Biochemist: The target is a HIRAN domain protein from Catenibacterium sp. CAG:290, possibly just one domain of it.

Target sequence: MSLTDIAGTRYVDNQDVFKRLEKNDPLLLEREADNEYDSNAIKVLTMDGEKLGYIPKSDNDIFCRLMDAGKIIHARVYSCYKENYDPWYVSIKICMIDF

The starting minibinder, 84 residues long: MARRSGRVARVTVRGRTYEVPVEALAVLGMEDLVDERGEVRDPAEFLRRAARLVLRSEQFKRQVQRLVGEGLFREIMREAEAMR

Predicted complex (target, then binder):
């Protein structure tokens, strides 16, 4: 289990998605191996497929390697808040499933 | 929190009952469908949600297949085909 922040929340087109997040909400993690800027990119989505941002590049190496090896990892909202004009700050909890 | 591994939920589709680990349903975001008896109370909604994941990407398709097993995966694929 790992705790990490989501990067790039300010660039999400529909900022209202963050208002609907609650602690422990399930989230999807999707590899973006063809990402032009980061071949390790992992996109974070709501269960409805709405983009929230990315696992930070500083944290994504291990998760990328696990996912590429076929391991299943999942995420849940840990905290979500915004102060005045700042971007949304979202932290998530990442766990791996052993089958 | 329960200390036991191996809790299962039951999904009945077209007269067949499938067991899915509760942790697998957590990964799929479907814990809300499980009642207090361990039954998925709305199998049609379960199939629709799982089918949407399968249709989103090959990554999610493979994850669903591993999490639910081959029998239930075939039911999910049947639903996914109907959605196309």
């Amino acid at each position: 289990m790992s705790l990490t922040d989501i990067a790039g929340t300010r660039y999400v087109d529909n900022q209202d998605v963050f208002k609907r997040l609650e602690k422990n909400d399930p989230l999807l993690l999707e590899r973006e191996a063809d990402n032009e800027y980061d071949s390790n990119a992992i996109k974070v989505l709501t269960m409805d497929g709405e983009k929230l941002g990315y696992i930070p590049k500083s944290d994504n190496d291990i998760f990328c390697r696990l996912m590429d090896a076929g391991k299943i990892i999942h995420a849940r909202v840990y905290s979500c808040y915004k102060e005045n004009y700042d971007p949304w700050y979202v932290s998530i909890k990442i766990c791996m499933i052993d089958f | 929190m329960a200390r036991r591994s191996g809790r299962v939920a039951r999904v009945t589709v077209r007269g067949r009952t499938y067991e899915v680990p509760v942790e697998a349903l957590a990964v799929l975001g479907m814990e809300d469908l499980v009642d207090e008896r361990g039954e998925v109370r709305d199998p049609a909604e379960f199939l629709r949600r799982a089918a949407r994941l399968v249709l989103r990407s090959e990554q999610f398709k493979r994850q669903v297949q591993r999490l639910v097993g081959e029998g239930l995966f075939r039911e999910i694929m049947r639903e996914a085909e109907a959605m196309r």

What is the site like?

Structural biologist: It is mostly strands. The target offers nonpolar surface at Leu28, Leu45, Ile72, Ile97 and the loop residue Phe99, alongside Glu30, Lys43, His74 and Arg76. The binder meets it with three helices and a loop. The structures, and every verdict on whether a replacement strengthens, weakens or maintains binding, are computed rather than measured.

Biochemist: How does a design with E23P, L53A and Q59W fare?

Structural biologist: The combination is predicted to be very harmful. In the parent sequence, binder Glu23 lies against target Ile97, binder Leu53 meets target Leu28, and binder Gln59 hydrogen-bonds to the backbone of target Leu29 and Arg31. The new design cannot be placed reliably. Proline may disturb the first helix, alanine offers less surface and tryptophan lacks glutamine's amide, but their effects can't be separated.

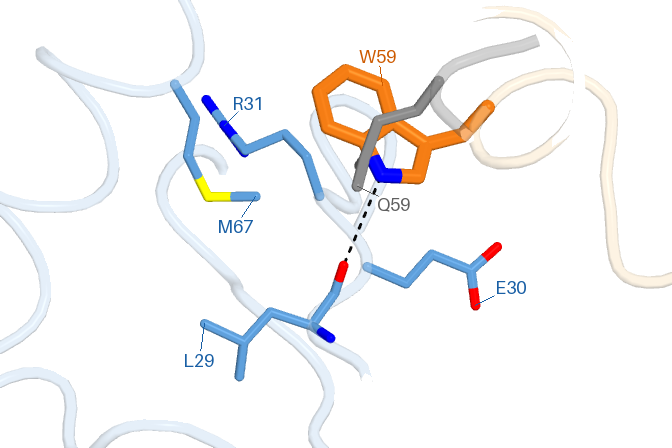
Q59W near target Leu29, Glu30, Arg31 and Met67, with the old side chain gray, the new one orange and target residues blue. Here and below, any dashes link polar atoms that lie close in one sampled model; the discussion ignores those that don't recur across predictions.

Biochemist: What about L28Y, Q59L and L67F?

Structural biologist: These too are predicted to be very harmful. In the binder's third helix, Leu59 loses the hydrogen bonding to the target backbone, while Phe67 keeps contact with target Ile72 and Phe99. Binder Tyr28 only grazes the target. Elsewhere, binder Phe60 loses target Leu45, and binder Arg66 loses its packing against target Ile72. The missing amide is a plausible cause, though not an isolated one.

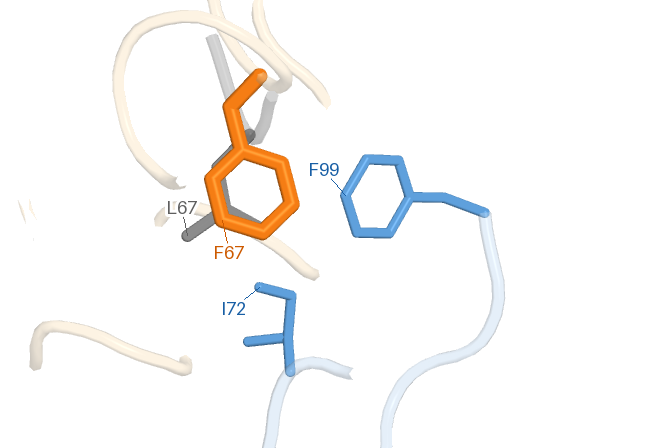
L67F beside target Ile72 and Phe99.

Biochemist: And Q59I alone?

Structural biologist: By itself it is predicted to be very harmful, and no dependable bound arrangement emerges. Isoleucine's side chain cannot hydrogen-bond to the backbone of target Leu29 and Arg31 as glutamine's does. I infer that this stretch of strand needs a polar partner.

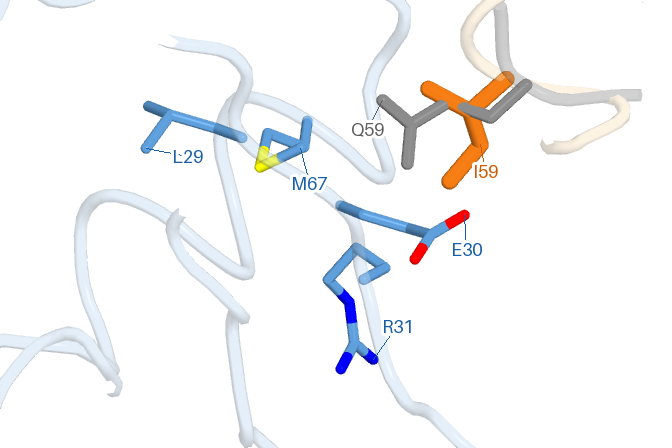
Q59I with target Leu29, Glu30, Arg31 and Met67.

Biochemist: What happens with A24L, A26Y and R66L?

Structural biologist: Together they are predicted to be helpful, and this design becomes the parent sequence. In the binder's first helix, Ala26 hardly reaches the target, whereas Tyr26 rests against target His74 and Arg76, with a backbone hydrogen bond to the latter. Binder Leu66 gives up arginine's hydrogen bond to the backbone of target Gly70, but covers target Phe99 as well as Ile72.

There are losses too. Binder Leu24 leaves target Phe99 and merely brushes Ile97, while binder Glu23 and Phe60 lose target Ile97 and Leu45, respectively. The added aromatic and nonpolar packing may outweigh this, but no single replacement can take the credit.

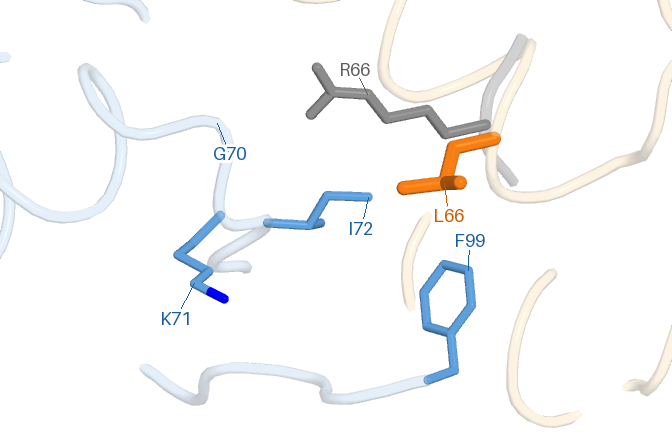
R66L with target Gly70, Lys71, Ile72 and Phe99.

Biochemist: On that parent sequence, what do M1Q, L28A and L67I do?

Structural biologist: They are predicted to be strongly harmful. Binder position 1 has no lasting contact either way, and binder Ala28 skims target Met47 as leucine does. Binder Ile67 still meets target Ile72 and Phe99, but its neighbor Leu66 loses target Ile72. Isoleucine branches close to the backbone and may fit this helix poorly, though the contacts explain little of so large a drop.

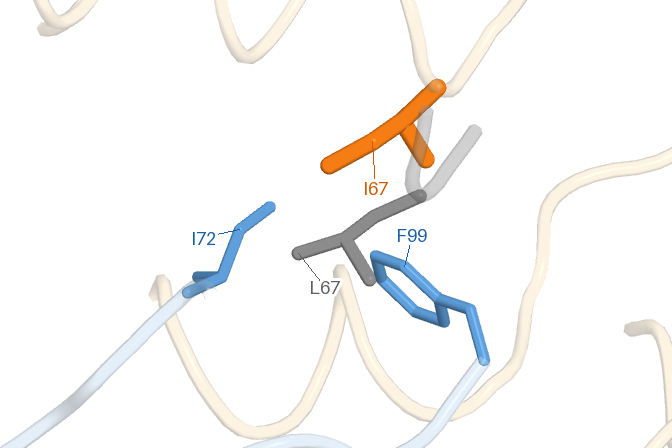
L67I next to target Ile72 and Phe99.

Biochemist: How about G29Y?

Structural biologist: That replacement is predicted to be very harmful. Binder Gly29 sits in the loop after the first helix, just within reach of target Pro26, Met47 and Arg76. With tyrosine, the binder's placement becomes uncertain. The loop may need glycine's small size or its unusual backbone angles.

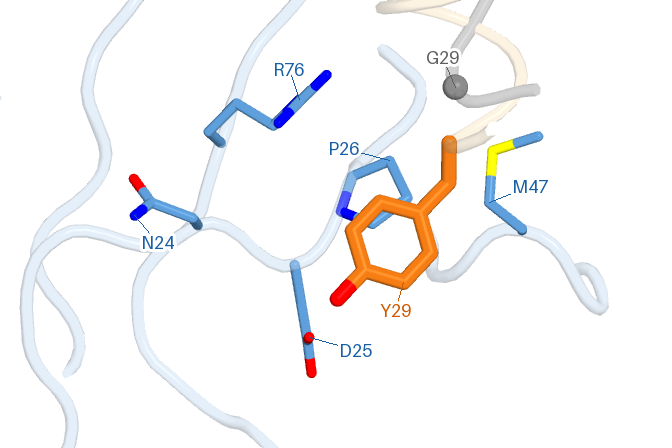
G29Y near target Asn24, Asp25, Pro26, Met47 and Arg76.

Biochemist: What does L53I do?

Structural biologist: Although it only exchanges isomers, it is predicted to be very harmful. Binder Leu53, in the second helix, sits against target Leu28, whereas isoleucine meets target Met47 instead. Binder Phe60 regains target Leu45 without rescuing the design. Side-chain shape seems to matter here, beyond being nonpolar.

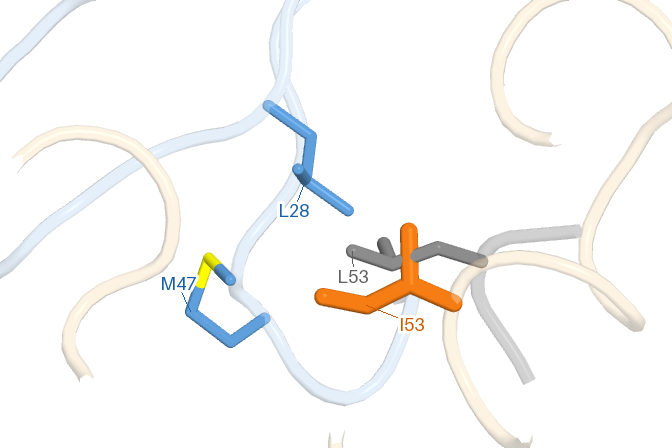
L53I with target Leu28 and Met47.

Biochemist: And L66M?

Structural biologist: It is predicted to be harmless, with no clear gain, so the parent sequence stays. Methionine covers target Ile72 and Phe99 as leucine does, and binder Leu24 settles against target Ile97. Either nonpolar side chain apparently suits this patch.

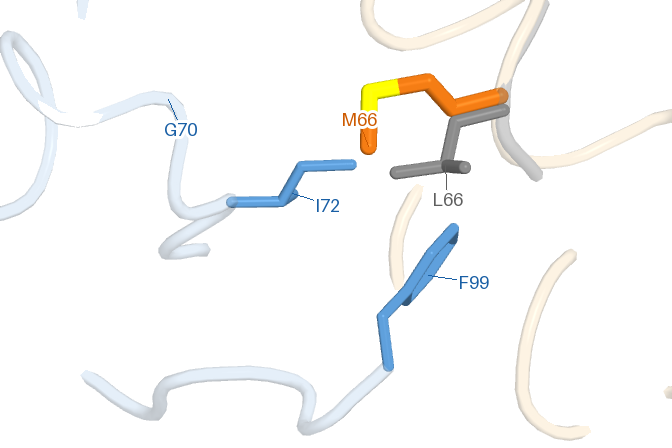
L66M beside target Gly70, Ile72 and Phe99.

Biochemist: What about M1E?

Structural biologist: The prediction is neutral, and the replacement isn't kept. Neither methionine nor glutamate at the binder's N-terminus holds a contact with the target, which probably explains why the added charge matters so little.

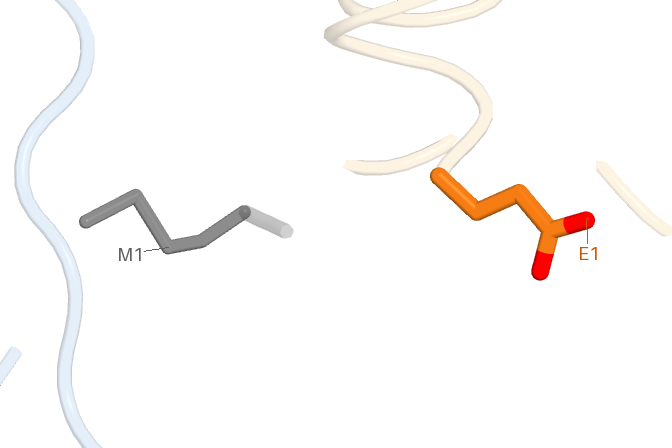
M1E, with the old binder laid onto the new pose and no target residue close enough to draw.

Biochemist: How do G29W, R56N and Q59D fare together?

Structural biologist: They are predicted to be very harmful, leaving no trustworthy model of the complex. In the parent sequence, Arg56 of the second helix forms a salt bridge with target Glu30 and lies along target Leu45. Asparagine is shorter and uncharged. The design also removes binder Gly29 and Gln59, each already sensitive to replacement alone, so several causes are possible.

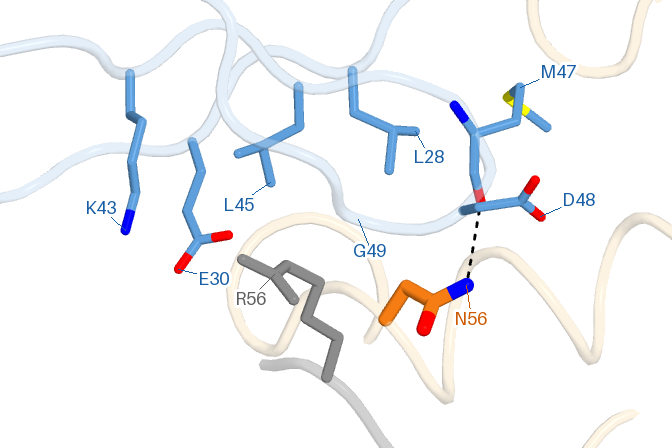
R56N among target Leu28, Glu30, Lys43, Leu45, Met47, Asp48 and Gly49.

Biochemist: What comes of L24M?

Structural biologist: This replacement is predicted to be helpful, and it joins the parent sequence. Where binder Leu24 only brushes target Ile97, Met24 reaches from the first helix to lie against target Phe99. Its flexible, unbranched side chain probably adapts to that aromatic ring more easily than leucine's.

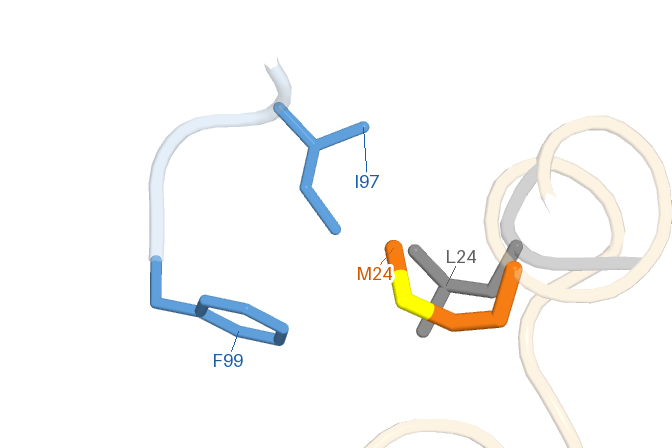
L24M with target Ile97 and Phe99.

Biochemist: With binder Met24 in place, what does L66M do?

Structural biologist: Again it is predicted to be harmless, and leucine stays. Contact with target Ile72 and Phe99 is preserved. Binder Met24 also picks up target Ile97, but that brings no evident benefit.

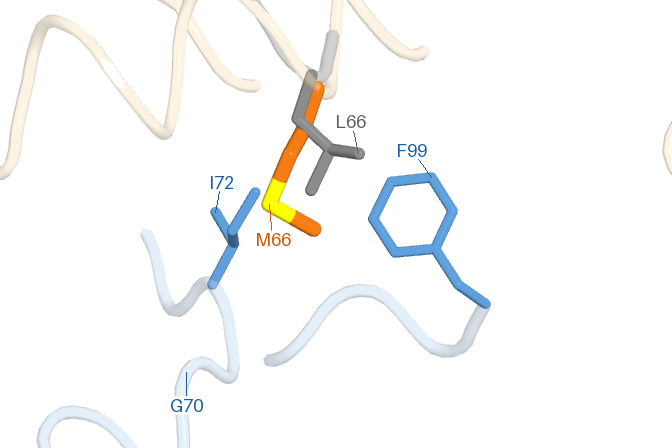
L66M in the Met24 binder, near target Gly70, Ile72 and Phe99.

Biochemist: And a design with R56K, L66I and L67Q?

Structural biologist: That set is predicted to be severely harmful. The binder has no reliable placement, so I can only reason from the old contacts. Lysine keeps the charge but may not reach target Glu30 as arginine does. Isoleucine changes the shape facing target Ile72 and Phe99, and glutamine brings a polar group to that same nonpolar patch. Any of these could contribute.

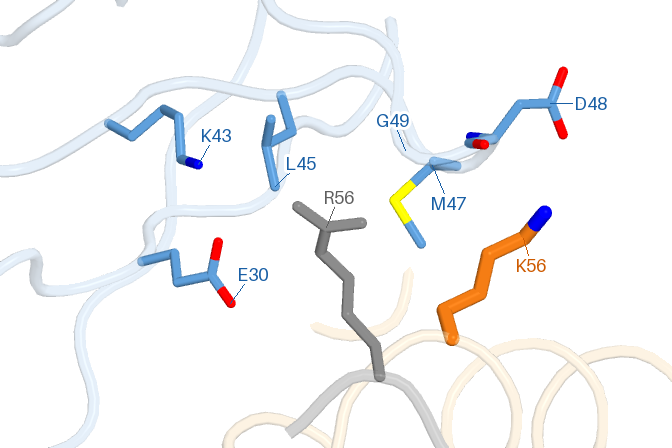
R56K near target Glu30, Lys43, Leu45, Met47, Asp48 and Gly49.

Biochemist: How does G29N turn out?

Structural biologist: It is predicted to be very harmful. Binder Asn29 makes fuller contact with target Pro26 and Met47 than glycine does, and binder Met24 gains target Ile97, so the contacts don't explain the loss. Since tyrosine also fares badly here, I suspect the loop accommodates side chains poorly.

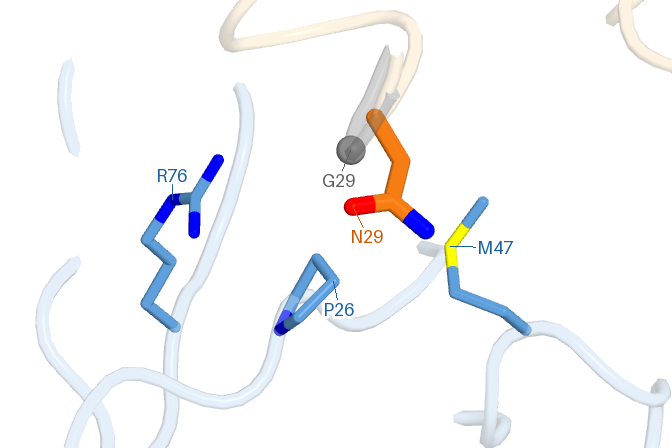
G29N with target Pro26, Met47 and Arg76.

Biochemist: What about L28Y alone?

Structural biologist: A harmful effect is predicted. Binder Leu28, in the first helix, scarcely meets target Met47, while tyrosine presses against both that residue and target Leu28. Binder Glu23 also regains target Ile97, and binder Ser57 hydrogen-bonds to target Glu30. These gains leave the decline unexplained: more contact need not mean better predicted binding.

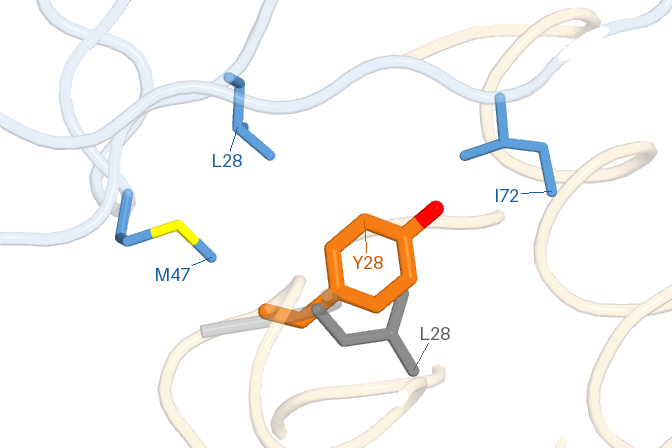
Binder replacement L28Y beside target Leu28 and Met47.

Biochemist: What happens with E31K?

Structural biologist: The charge reversal is predicted to be very harmful. Glu31, in the binder's loop, forms a salt bridge with target Arg76, whereas lysine finds no stable partner. Binder Tyr26 also loses its contact with target His74 and its backbone hydrogen bond to target Arg76. Extra packing by binder Met24 and Phe60 doesn't compensate. The salt bridge may help hold this whole part of the interface in position.

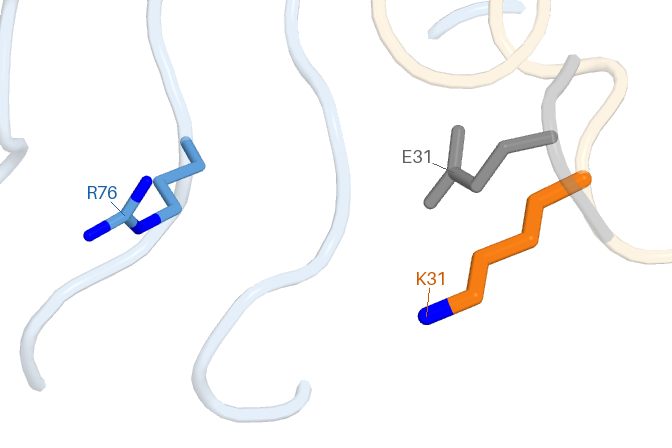
E31K and target Arg76.

Biochemist: How about Y26H, E31R and R56H?

Structural biologist: Together they are predicted to be strongly harmful. Binder His26 touches and hydrogen-bonds to target Arg76 but loses target His74, and binder Arg31 has no persistent contact. Binder His56 hydrogen-bonds to target Glu30 in place of the salt bridge and no longer reaches target Leu45. Despite gains elsewhere, lost charge pairing is a likely contributor, consistent with E31K.

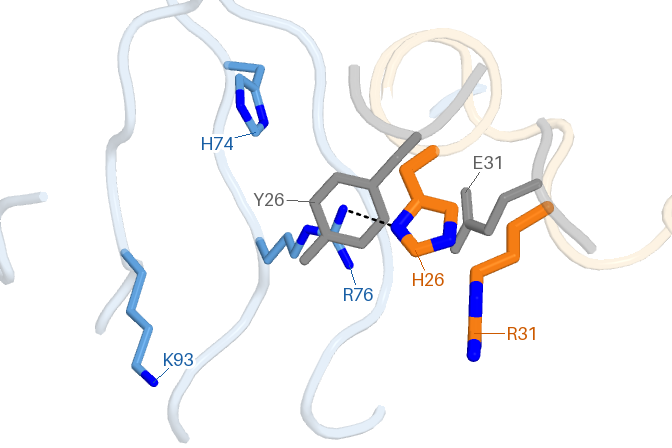
Y26H and E31R near target His74, Arg76 and Lys93.

Biochemist: And M24I, Y26D and Q63L?

Structural biologist: These replacements are predicted to be very harmful. Binder Ile24 retains target Phe99, and binder Leu63, in the third helix, retains target Ile72. Binder Asp26 forms a salt bridge with target Arg76 but gives up tyrosine's packing against target His74 and Arg76 and the backbone hydrogen bond. The ring may be worth more than the added charge, although the other replacements could share the blame.

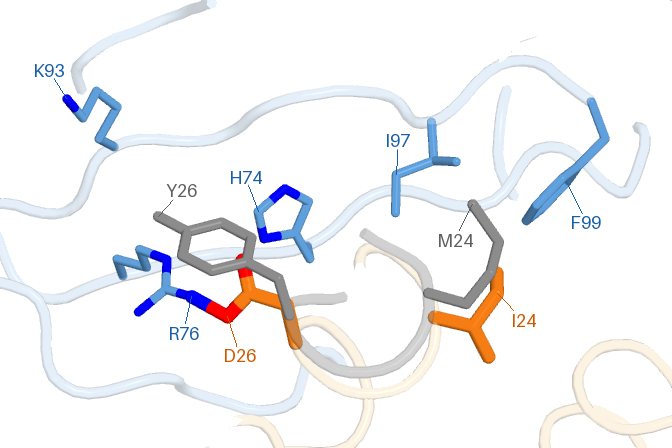
Y26D and M24I with target His74, Arg76, Lys93, Ile97 and Phe99.

Biochemist: Which design comes out best overall?

Structural biologist: The one carrying A24M, A26Y and R66L relative to the start. Its predicted binding is far better than the starting design's, and its interface is modelled with confidence.

Its sequence: MARRSGRVARVTVRGRTYEVPVEMLYVLGMEDLVDERGEVRDPAEFLRRAARLVLRSEQFKRQVQLLVGEGLFREIMREAEAMR

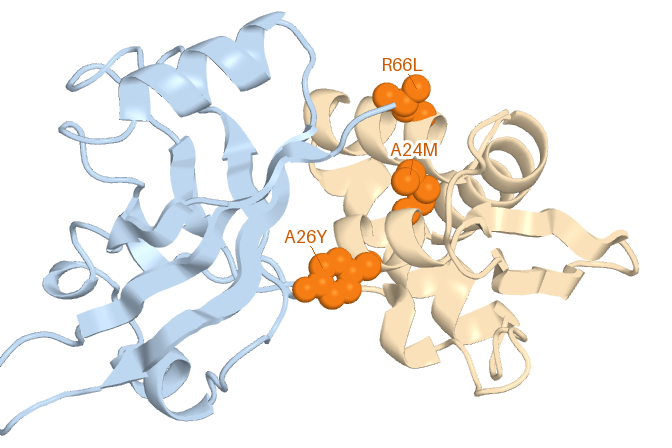
The whole final complex, with the target pale blue, the binder pale orange and side chains that differ from the start as orange spheres.

Biochemist: So what does this target want from a binder?

Structural biologist: The predictions favor well-fitted nonpolar packing combined with specific polar partners. On the polar side, they favor binder Gln59 for the backbone of target Leu29 and Arg31, and acidic Glu31 for target Arg76. Binder Arg56 pairs with target Glu30, though it is only ever replaced alongside other residues.

For packing, they favor binder Met24 against target Phe99, binder Leu53 against target Leu28, and leucine or methionine at binder position 66 over target Ile72 and Phe99. Binder Leu67 on that same patch, and binder Tyr26 against target His74 and Arg76, have support only from combined replacements. Binder Val27, Phe60 and Gln63 complete the interface, but none is tested alone.

The predictions argue against replacing binder Gly29, putting a positive charge at position 31, removing the amide at 59, or using isoleucine at 53 or tyrosine at 28, even when a replacement appears to add contact.